User: Which surface does this 68-residue minibinder cover on its target, a bacterial DUF4180 domain-containing protein?

Target: MNIQTHLINNTKVAEVISDEMIIRTAEDGLGLLGDIYYQGFDNLIIYDRNITVDFFDLKNRIAGEILQKFSNYRVRLAIVGDFTNYSGKSIRDFIFESNKMGHINFVSSLSEALAKLSKR

Starting binder: MLSEKKREAGLEALEENYDSYLKLYEFFEDKKYTAEEFKELMPYAKEEMSEDIYTNGWYVYASYAAAH

Folding the sequences together gives this model.
Amino acid sequence: MNIQTHLINNTKVAEVISDEMIIRTAEDGLGLLGDIYYQGFDNLIIYDRNITVDFFDLKNRIAGEILQKFSNYRVRLAIVGDFTNYSGKSIRDFIFESNKMGHINFVSSLSEALAKLSKR
Amino acid sequence: MLSEKKREAGLEALEENYDSYLKLYEFFEDKKYTAEEFKELMPYAKEEMSEDIYTNGWYVYASYAAAH
Repeated sequence: MNIQTHLINNTKVAEVISDEMIIRTAEDGLGLLGDIYYQGFDNLIIYDRNITVDFFDLKNRIAGEILQKFSNYRVRLAIVGDFTNYSGKSIRDFIFESNKMGHINFVSSLSEALAKLSKR
Repeated sequence: MLSEKKREAGLEALEENYDSYLKLYEFFEDKKYTAEEFKELMPYAKEEMSEDIYTNGWYVYASYAAAH
């Protein structure tokens, strides 16, 4: 796993560069959070291809546990991917409200992720 | 329908446990809140509590509503 650093408007953002599944469980998400937190990042970009599809099934509590820790550590997250195919009400509402709150952001491109995370 | 007793207890739980996803989830499950009751609670949390408490509570609610 490689980390690419972006510095935008004095905001330091870590981008995960990998072909592997990085987040399979809530524990994996917490491990990644710790790694980038102690490297001095308070913003993280990761791609949906590096996250288990089970993350998006909210009843599994993977997303909820991970998001709580990101929120507690004041580390913002942007997930880059294609979310247009989610049709269930729960996941659609979650994506909409998460994007509105701005702690966890579901975006379609790296440029959008950087724009979201550079704003407070 | 969210009773006054459940509203007050739920808001207290959100304030006391907002930094522990598991404790908060288990409170609502143990006290038999329905997904609708939890949903009805959230506007009160948004208006009366800090943004951190509301945000963390909302992430718990999202998982709770999907499961219940």

Advisor: It covers a mostly helical face, where the target's nonpolar Leu67, Phe94 and Met101 lie beside the polar Arg61, Gln68, Ser71, Asn72 and Arg74. The binder meets it mainly with helix 4, helped by helix 2 and the preceding loop. All structures and outcomes here come from computation, not measurement.

User: Predict the consequence of Tyr21Ser+Asn56Leu for target engagement.

Advisor: Probably weaker engagement. In the starting binder, Tyr21 of helix 2 lies against the target's Arg61, Gly64, Glu65 and Gln68, while Asn56 of helix 4 hydrogen-bonds to the target's Ser71 and Asn72. With the ring and amide gone, the design has no reliable placement, and neither mutation can be blamed alone.

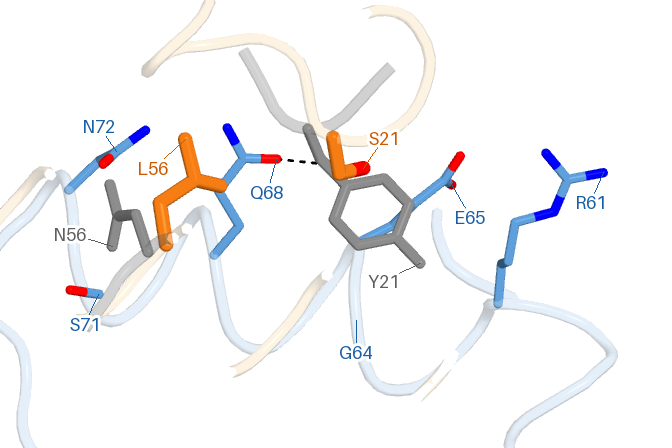
Tyr21Ser+Asn56Leu, with old side chains gray, new ones orange, and target Arg61, Gly64, Glu65, Gln68, Ser71 and Asn72 blue. Dashes in these pictures mark polar contacts in a single prediction; the discussion ignores those that don't recur across predictions.

User: Tell me what Asn56Pro does to affinity for the target.

Advisor: It raises predicted affinity, making this the best design so far. Proline gives up asparagine's hydrogen bonds and rests against the target's Gln68. In the binder's loop, Tyr18 gains a backbone hydrogen bond to target Gln68, while Asp19 loses one to target Asn72. Proline's compact, rigid ring may seat the helix more favorably.

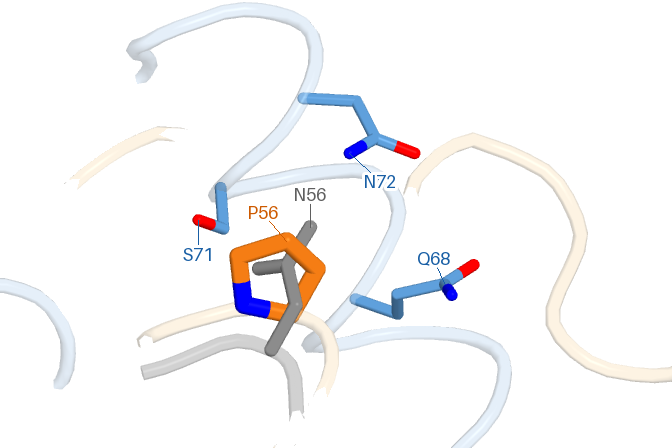
Asn56Pro beside target Gln68, Ser71 and Asn72.

User: Is the interaction likely to be reinforced by adding Tyr21Phe?

Advisor: No, likely undermined severely. Only a hydroxyl leaves the ring that covers target Arg61, Gly64, Glu65 and Gln68, yet no dependable complex emerges. The contacts don't explain so large a loss.

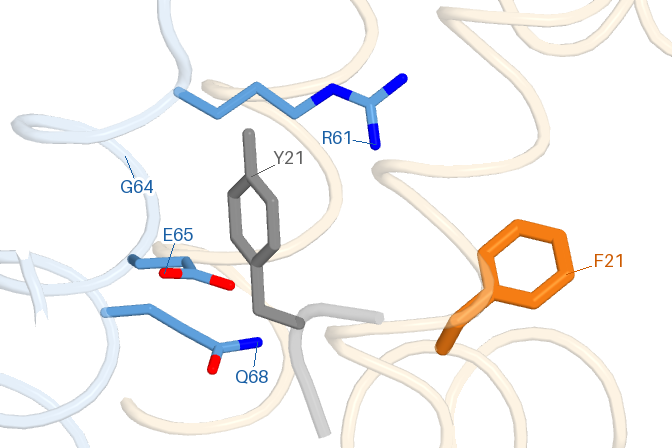
Tyr21Phe overlaid on the earlier pose, with target Arg61, Gly64, Glu65 and Gln68.

User: Does Pro56Gln+Tyr59Phe weaken or strengthen binding?

Advisor: It weakens predicted binding. Glutamine keeps proline's contact with target Gln68 and adds Asn72. Further along helix 4, the binder's ring at 59 stays on target Leu67, Gln68, Phe94 and Ile104 but trades Ser71 for Gly64. This pair alone cannot show which mutation costs more.

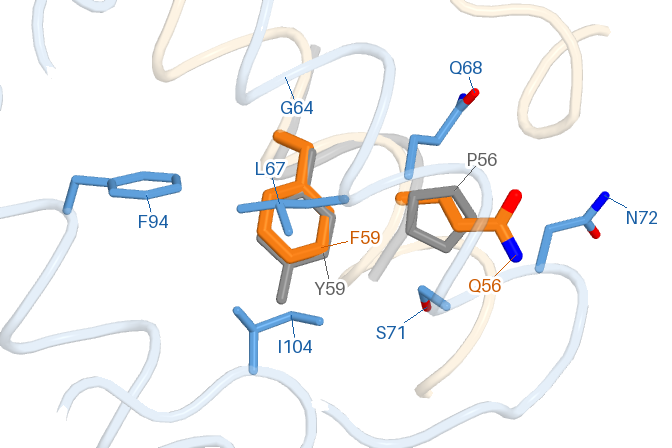
Pro56Gln+Tyr59Phe among target Leu67, Gln68, Asn72, Phe94 and Ile104.

User: What consequence would Tyr25Lys have for engagement?

Advisor: Probably much weaker engagement. The binder's Tyr25, in helix 2, leans on the target's Arg61, and with lysine the binder cannot be placed with confidence. An aromatic face suits arginine's flat, positive group, whereas lysine plausibly repels it.

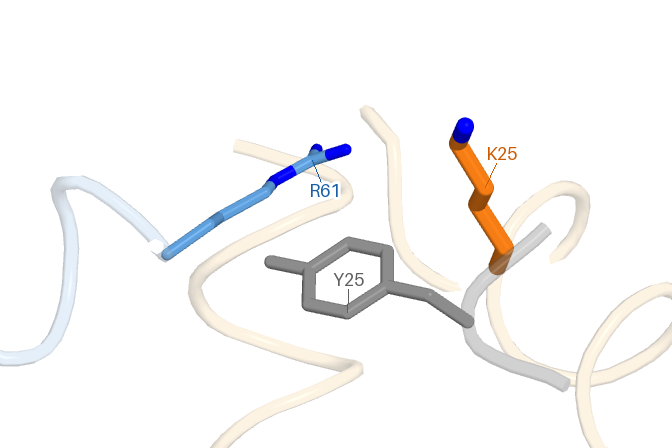
Tyr25Lys overlaid on the earlier pose, with target Arg61.

User: What does Tyr59Phe alone do to affinity?

Advisor: It leaves predicted affinity about unchanged, so tyrosine stays. The ring still touches target Leu67, Gln68, Phe94 and Ile104, and its lost contact with target Ser71 passes to the binder's Pro56. The hydroxyl seems dispensable here, which points to Pro56Gln as the liability in the earlier pair.

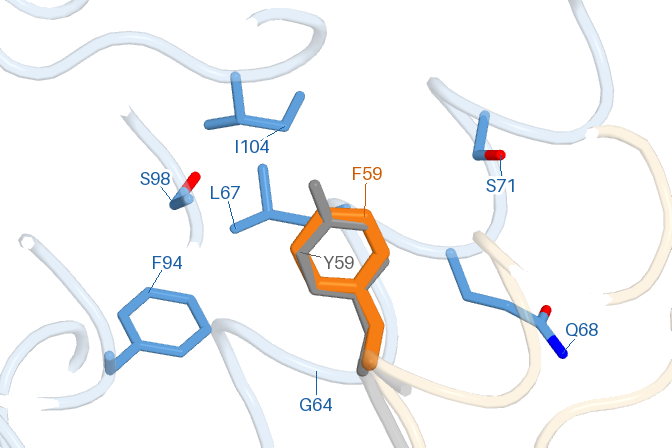
Tyr59Phe among target Leu67, Gln68, Ser71, Phe94 and Ile104.

User: Is Ser20Asp+Tyr59Phe likely to reinforce the interaction?

Advisor: No, it is likely left as is, and neither mutation is kept. The binder's loop position 20 only grazes target Gln68 as either serine or aspartate, which may be why the charge matters little. The phenylalanine behaves as it does alone.

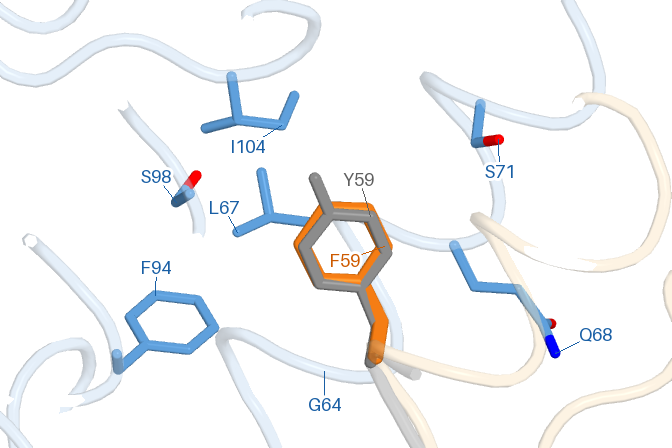
Tyr59Phe in this pair, with target Leu67, Gln68, Phe94 and Ile104.

User: Does Tyr25Arg weaken or strengthen binding?

Advisor: It weakens modelled binding sharply, leaving no trustworthy arrangement of the two proteins. Like lysine, arginine replaces the ring on target Arg61 with a positive charge. Lost packing, repulsion or both could account for the two results.

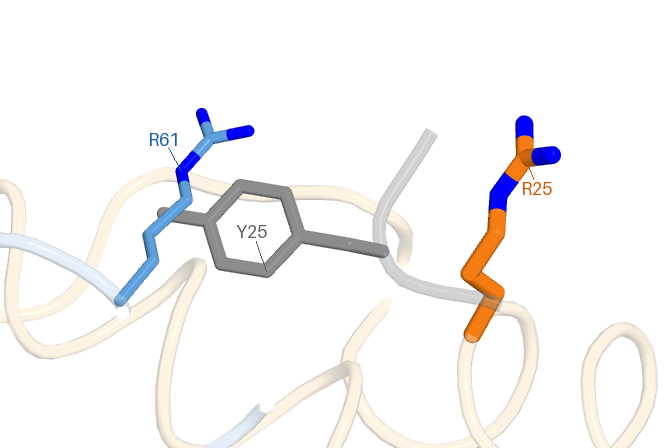
Tyr25Arg overlaid on the earlier pose, with target Arg61.

User: Predict how Leu24Asn affects engagement.

Advisor: Probably far weaker engagement. The binder's Leu24 hardly reaches target Gln68, so direct contact doesn't explain why this design lacks a convincing placement. Leucine may support helix 2 within the binder's fold, a job poorly suited to polar asparagine.

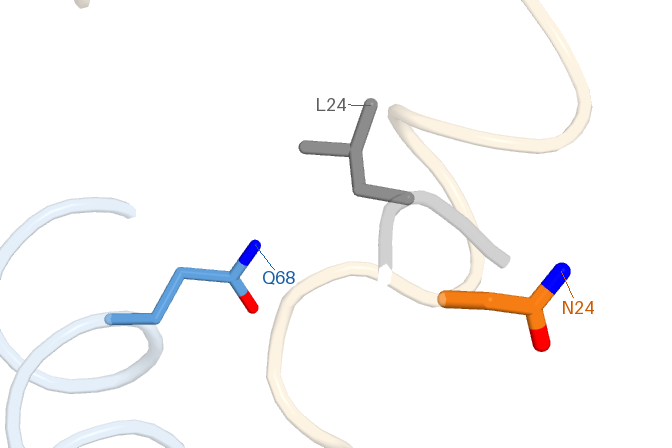
Leu24Asn overlaid on the earlier pose, with target Gln68.

User: Tell me what Thr55His+Pro56Tyr does to affinity.

Advisor: It lowers computed affinity. In helix 4, the binder's Thr55 only brushes target Ser71, while histidine reaches target Met101. Tyrosine at 56 spreads over target Gln68, Ser71 and Asn72 and hydrogen-bonds to the Ser71 backbone. These added contacts don't account for the decline; losing proline might, but the mutations are not separated.

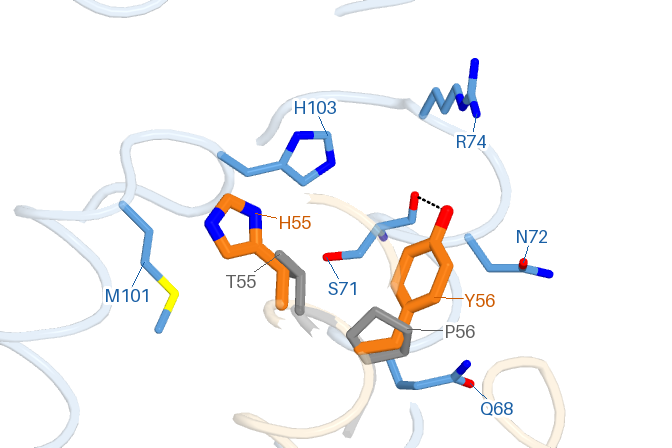
Thr55His+Pro56Tyr near target Gln68, Ser71, Asn72 and Met101.

User: Is the interaction likely to be reinforced by Trp58Phe?

Advisor: Yes, likely reinforced greatly, and it joins Asn56Pro in the best design so far. Either ring at this helix 4 position sits on target Phe94, Glu97 and Met101. The smaller one may let its neighbors settle: binder Tyr59 gains a hydrogen bond to target Ser98, and binder Pro56 meets target Ser71. The gain comes despite binder Lys46 approaching the target's similarly charged Lys100.

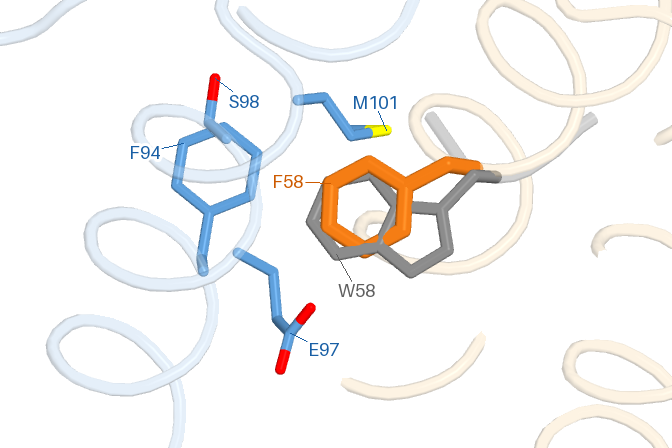
Trp58Phe against target Phe94, Glu97, Ser98 and Met101.

User: Does Tyr21Phe+Asp52Thr weaken or strengthen binding?

Advisor: It strengthens predicted binding, and both mutations carry forward. Phenylalanine keeps tyrosine's contacts with target Arg61, Gly64, Glu65 and Gln68. In helix 4, threonine replaces a salt bridge to target Arg74 with a hydrogen bond. Tyr21Phe alone fares badly in the earlier design, so its effect appears to depend on context, perhaps the binder's Phe58 or Thr52.

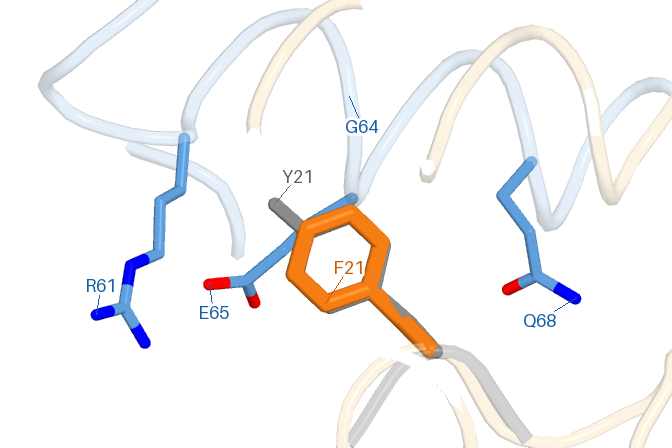
Tyr21Phe against target Arg61, Gly64, Glu65 and Gln68.

User: Predict the consequence of Thr52Glu+Phe58Tyr for engagement.

Advisor: Probably much weaker engagement. Glutamate restores a salt bridge to target Arg74, and tyrosine stays on target Phe94, Glu97 and Met101. However, binder Tyr18 loses its backbone hydrogen bond to target Asn72, and binder Phe21 leaves target Gln68. Position 58 may disfavor anything larger or more polar than phenylalanine, though the longer acid at 52 could also be responsible.

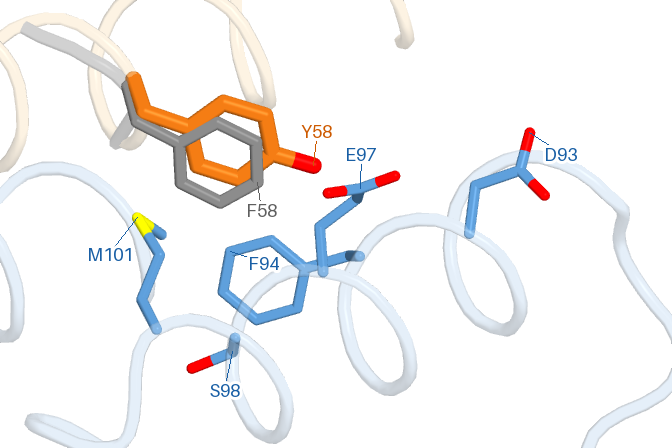
Phe58Tyr near target Asp93, Phe94, Glu97, Ser98 and Met101.

User: What does Asp19Ser do to affinity?

Advisor: It lowers expected affinity. Both residues at this binder loop position make a backbone hydrogen bond with target Lys69, so the contacts offer no clear reason.

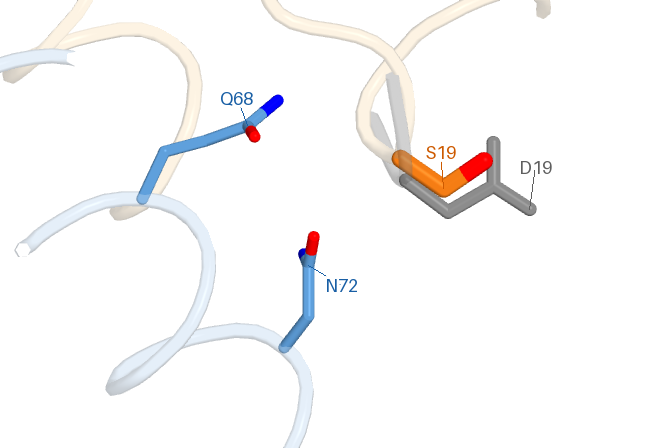
Asp19Ser beside target Gln68 and Asn72.

User: Is Asp19Lys+Ala62Gln likely to reinforce the interaction?

Advisor: No, it is likely left about as is, and the pair is not kept. Lysine preserves the backbone bond to target Lys69, and glutamine in helix 4 touches target Phe94 as alanine does. A negative charge at 19 therefore seems unnecessary, unless the two mutations offset each other.

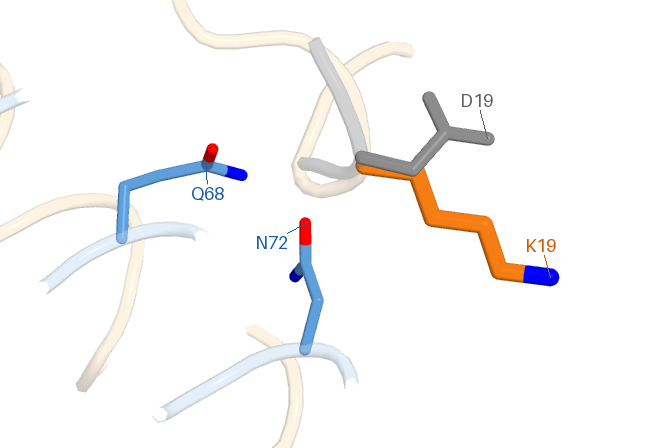
Asp19Lys beside target Gln68 and Asn72.

User: Does Thr52Asp+Thr55Ile weaken or strengthen binding?

Advisor: It strengthens computed binding, giving a new best design so far. Aspartate recovers the salt bridge to target Arg74. Where threonine at 55 touches only target Ser71, isoleucine also reaches Met101 and His103, and binder Ser63 now meets target Arg61. Charge pairing and broader nonpolar packing may both contribute.

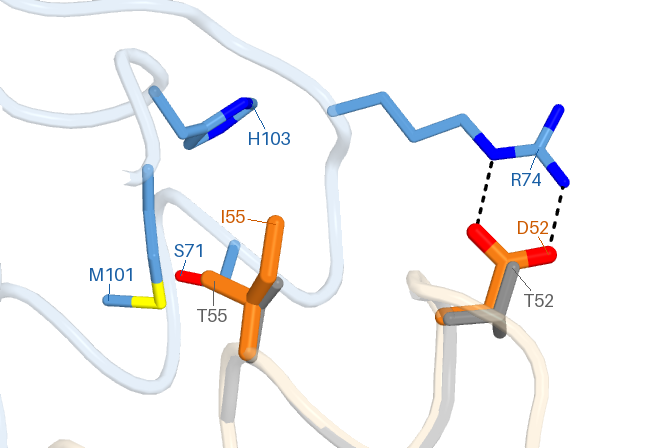
Thr52Asp+Thr55Ile with target Ser71, Arg74, Met101 and His103.

User: Predict what Phe21Asn means for engagement.

Advisor: Probably far weaker engagement. Of the ring's partners on the target, asparagine retains only Glu65. The binder shifts, and its Ile55 loses target His103, suggesting that a broad ring at 21 helps hold the whole interface in position.

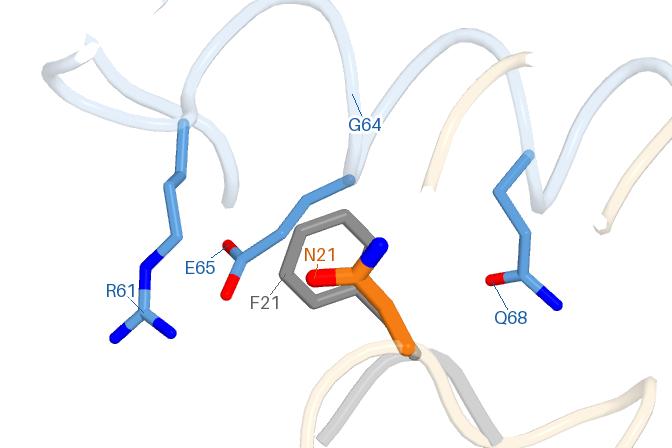
Phe21Asn near target Arg61, Gly64, Glu65 and Gln68.

User: Tell me what Tyr59Arg does to affinity.

Advisor: It lowers predicted affinity steeply. The binder's Tyr59 nestles among target Leu67, Gln68, Phe94, Met101 and Ile104 and hydrogen-bonds to Ser98. With arginine, the bound arrangement is uncertain, plausibly because this largely nonpolar pocket accommodates a charge poorly.

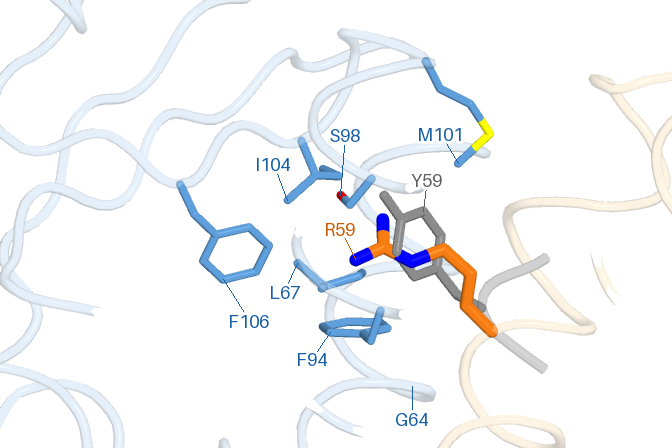
Tyr59Arg overlaid on the earlier pose, with target Leu67, Phe94, Ser98, Met101 and Ile104.

User: Which design is best overall?

Advisor: The one carrying Tyr21Phe+Thr55Ile+Asn56Pro+Trp58Phe. It is predicted to bind far better than the start, with a confidently modelled interface.

Final binder: MLSEKKREAGLEALEENYDSFLKLYEFFEDKKYTAEEFKELMPYAKEEMSEDIYIPGFYVYASYAAAH

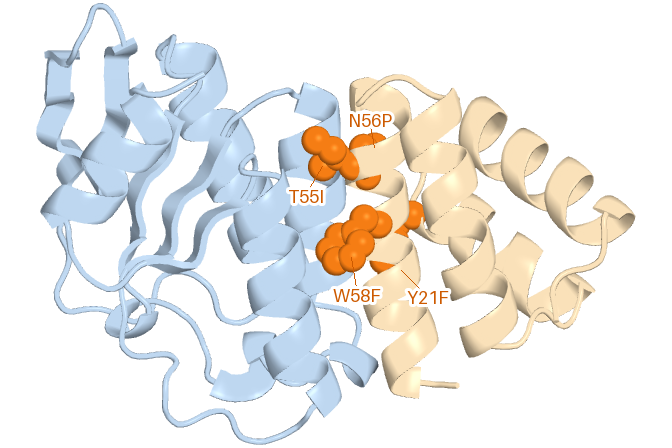
The final complex, with the target pale blue, the binder pale orange, and side chains differing from the start as orange spheres.

User: What does this target want from a binder?

Advisor: The predictions favor aromatic rings on both contacting helices. On helix 4, that means phenylalanine at 58 against target Phe94 and Met101, and tyrosine at 59 by target Leu67 and Ile104, though phenylalanine serves there in an earlier design. On helix 2, it means tyrosine at 25 against target Arg61 and a ring at 21, whose preferred form depends on the rest of the binder.

Around these, they favor proline at 56, leucine at 24, and isoleucine at 55 together with aspartate at 52 facing target Arg74. The loop at 18 and 19 contributes backbone hydrogen bonds, with aspartate preferred to serine at 19.

They disfavor positive charges at 25 or 59, small polar residues at 21 or 24, and tryptophan at 58. Bulkier replacements for the proline and tyrosine at 58 also look unpromising, although that evidence comes from paired mutations.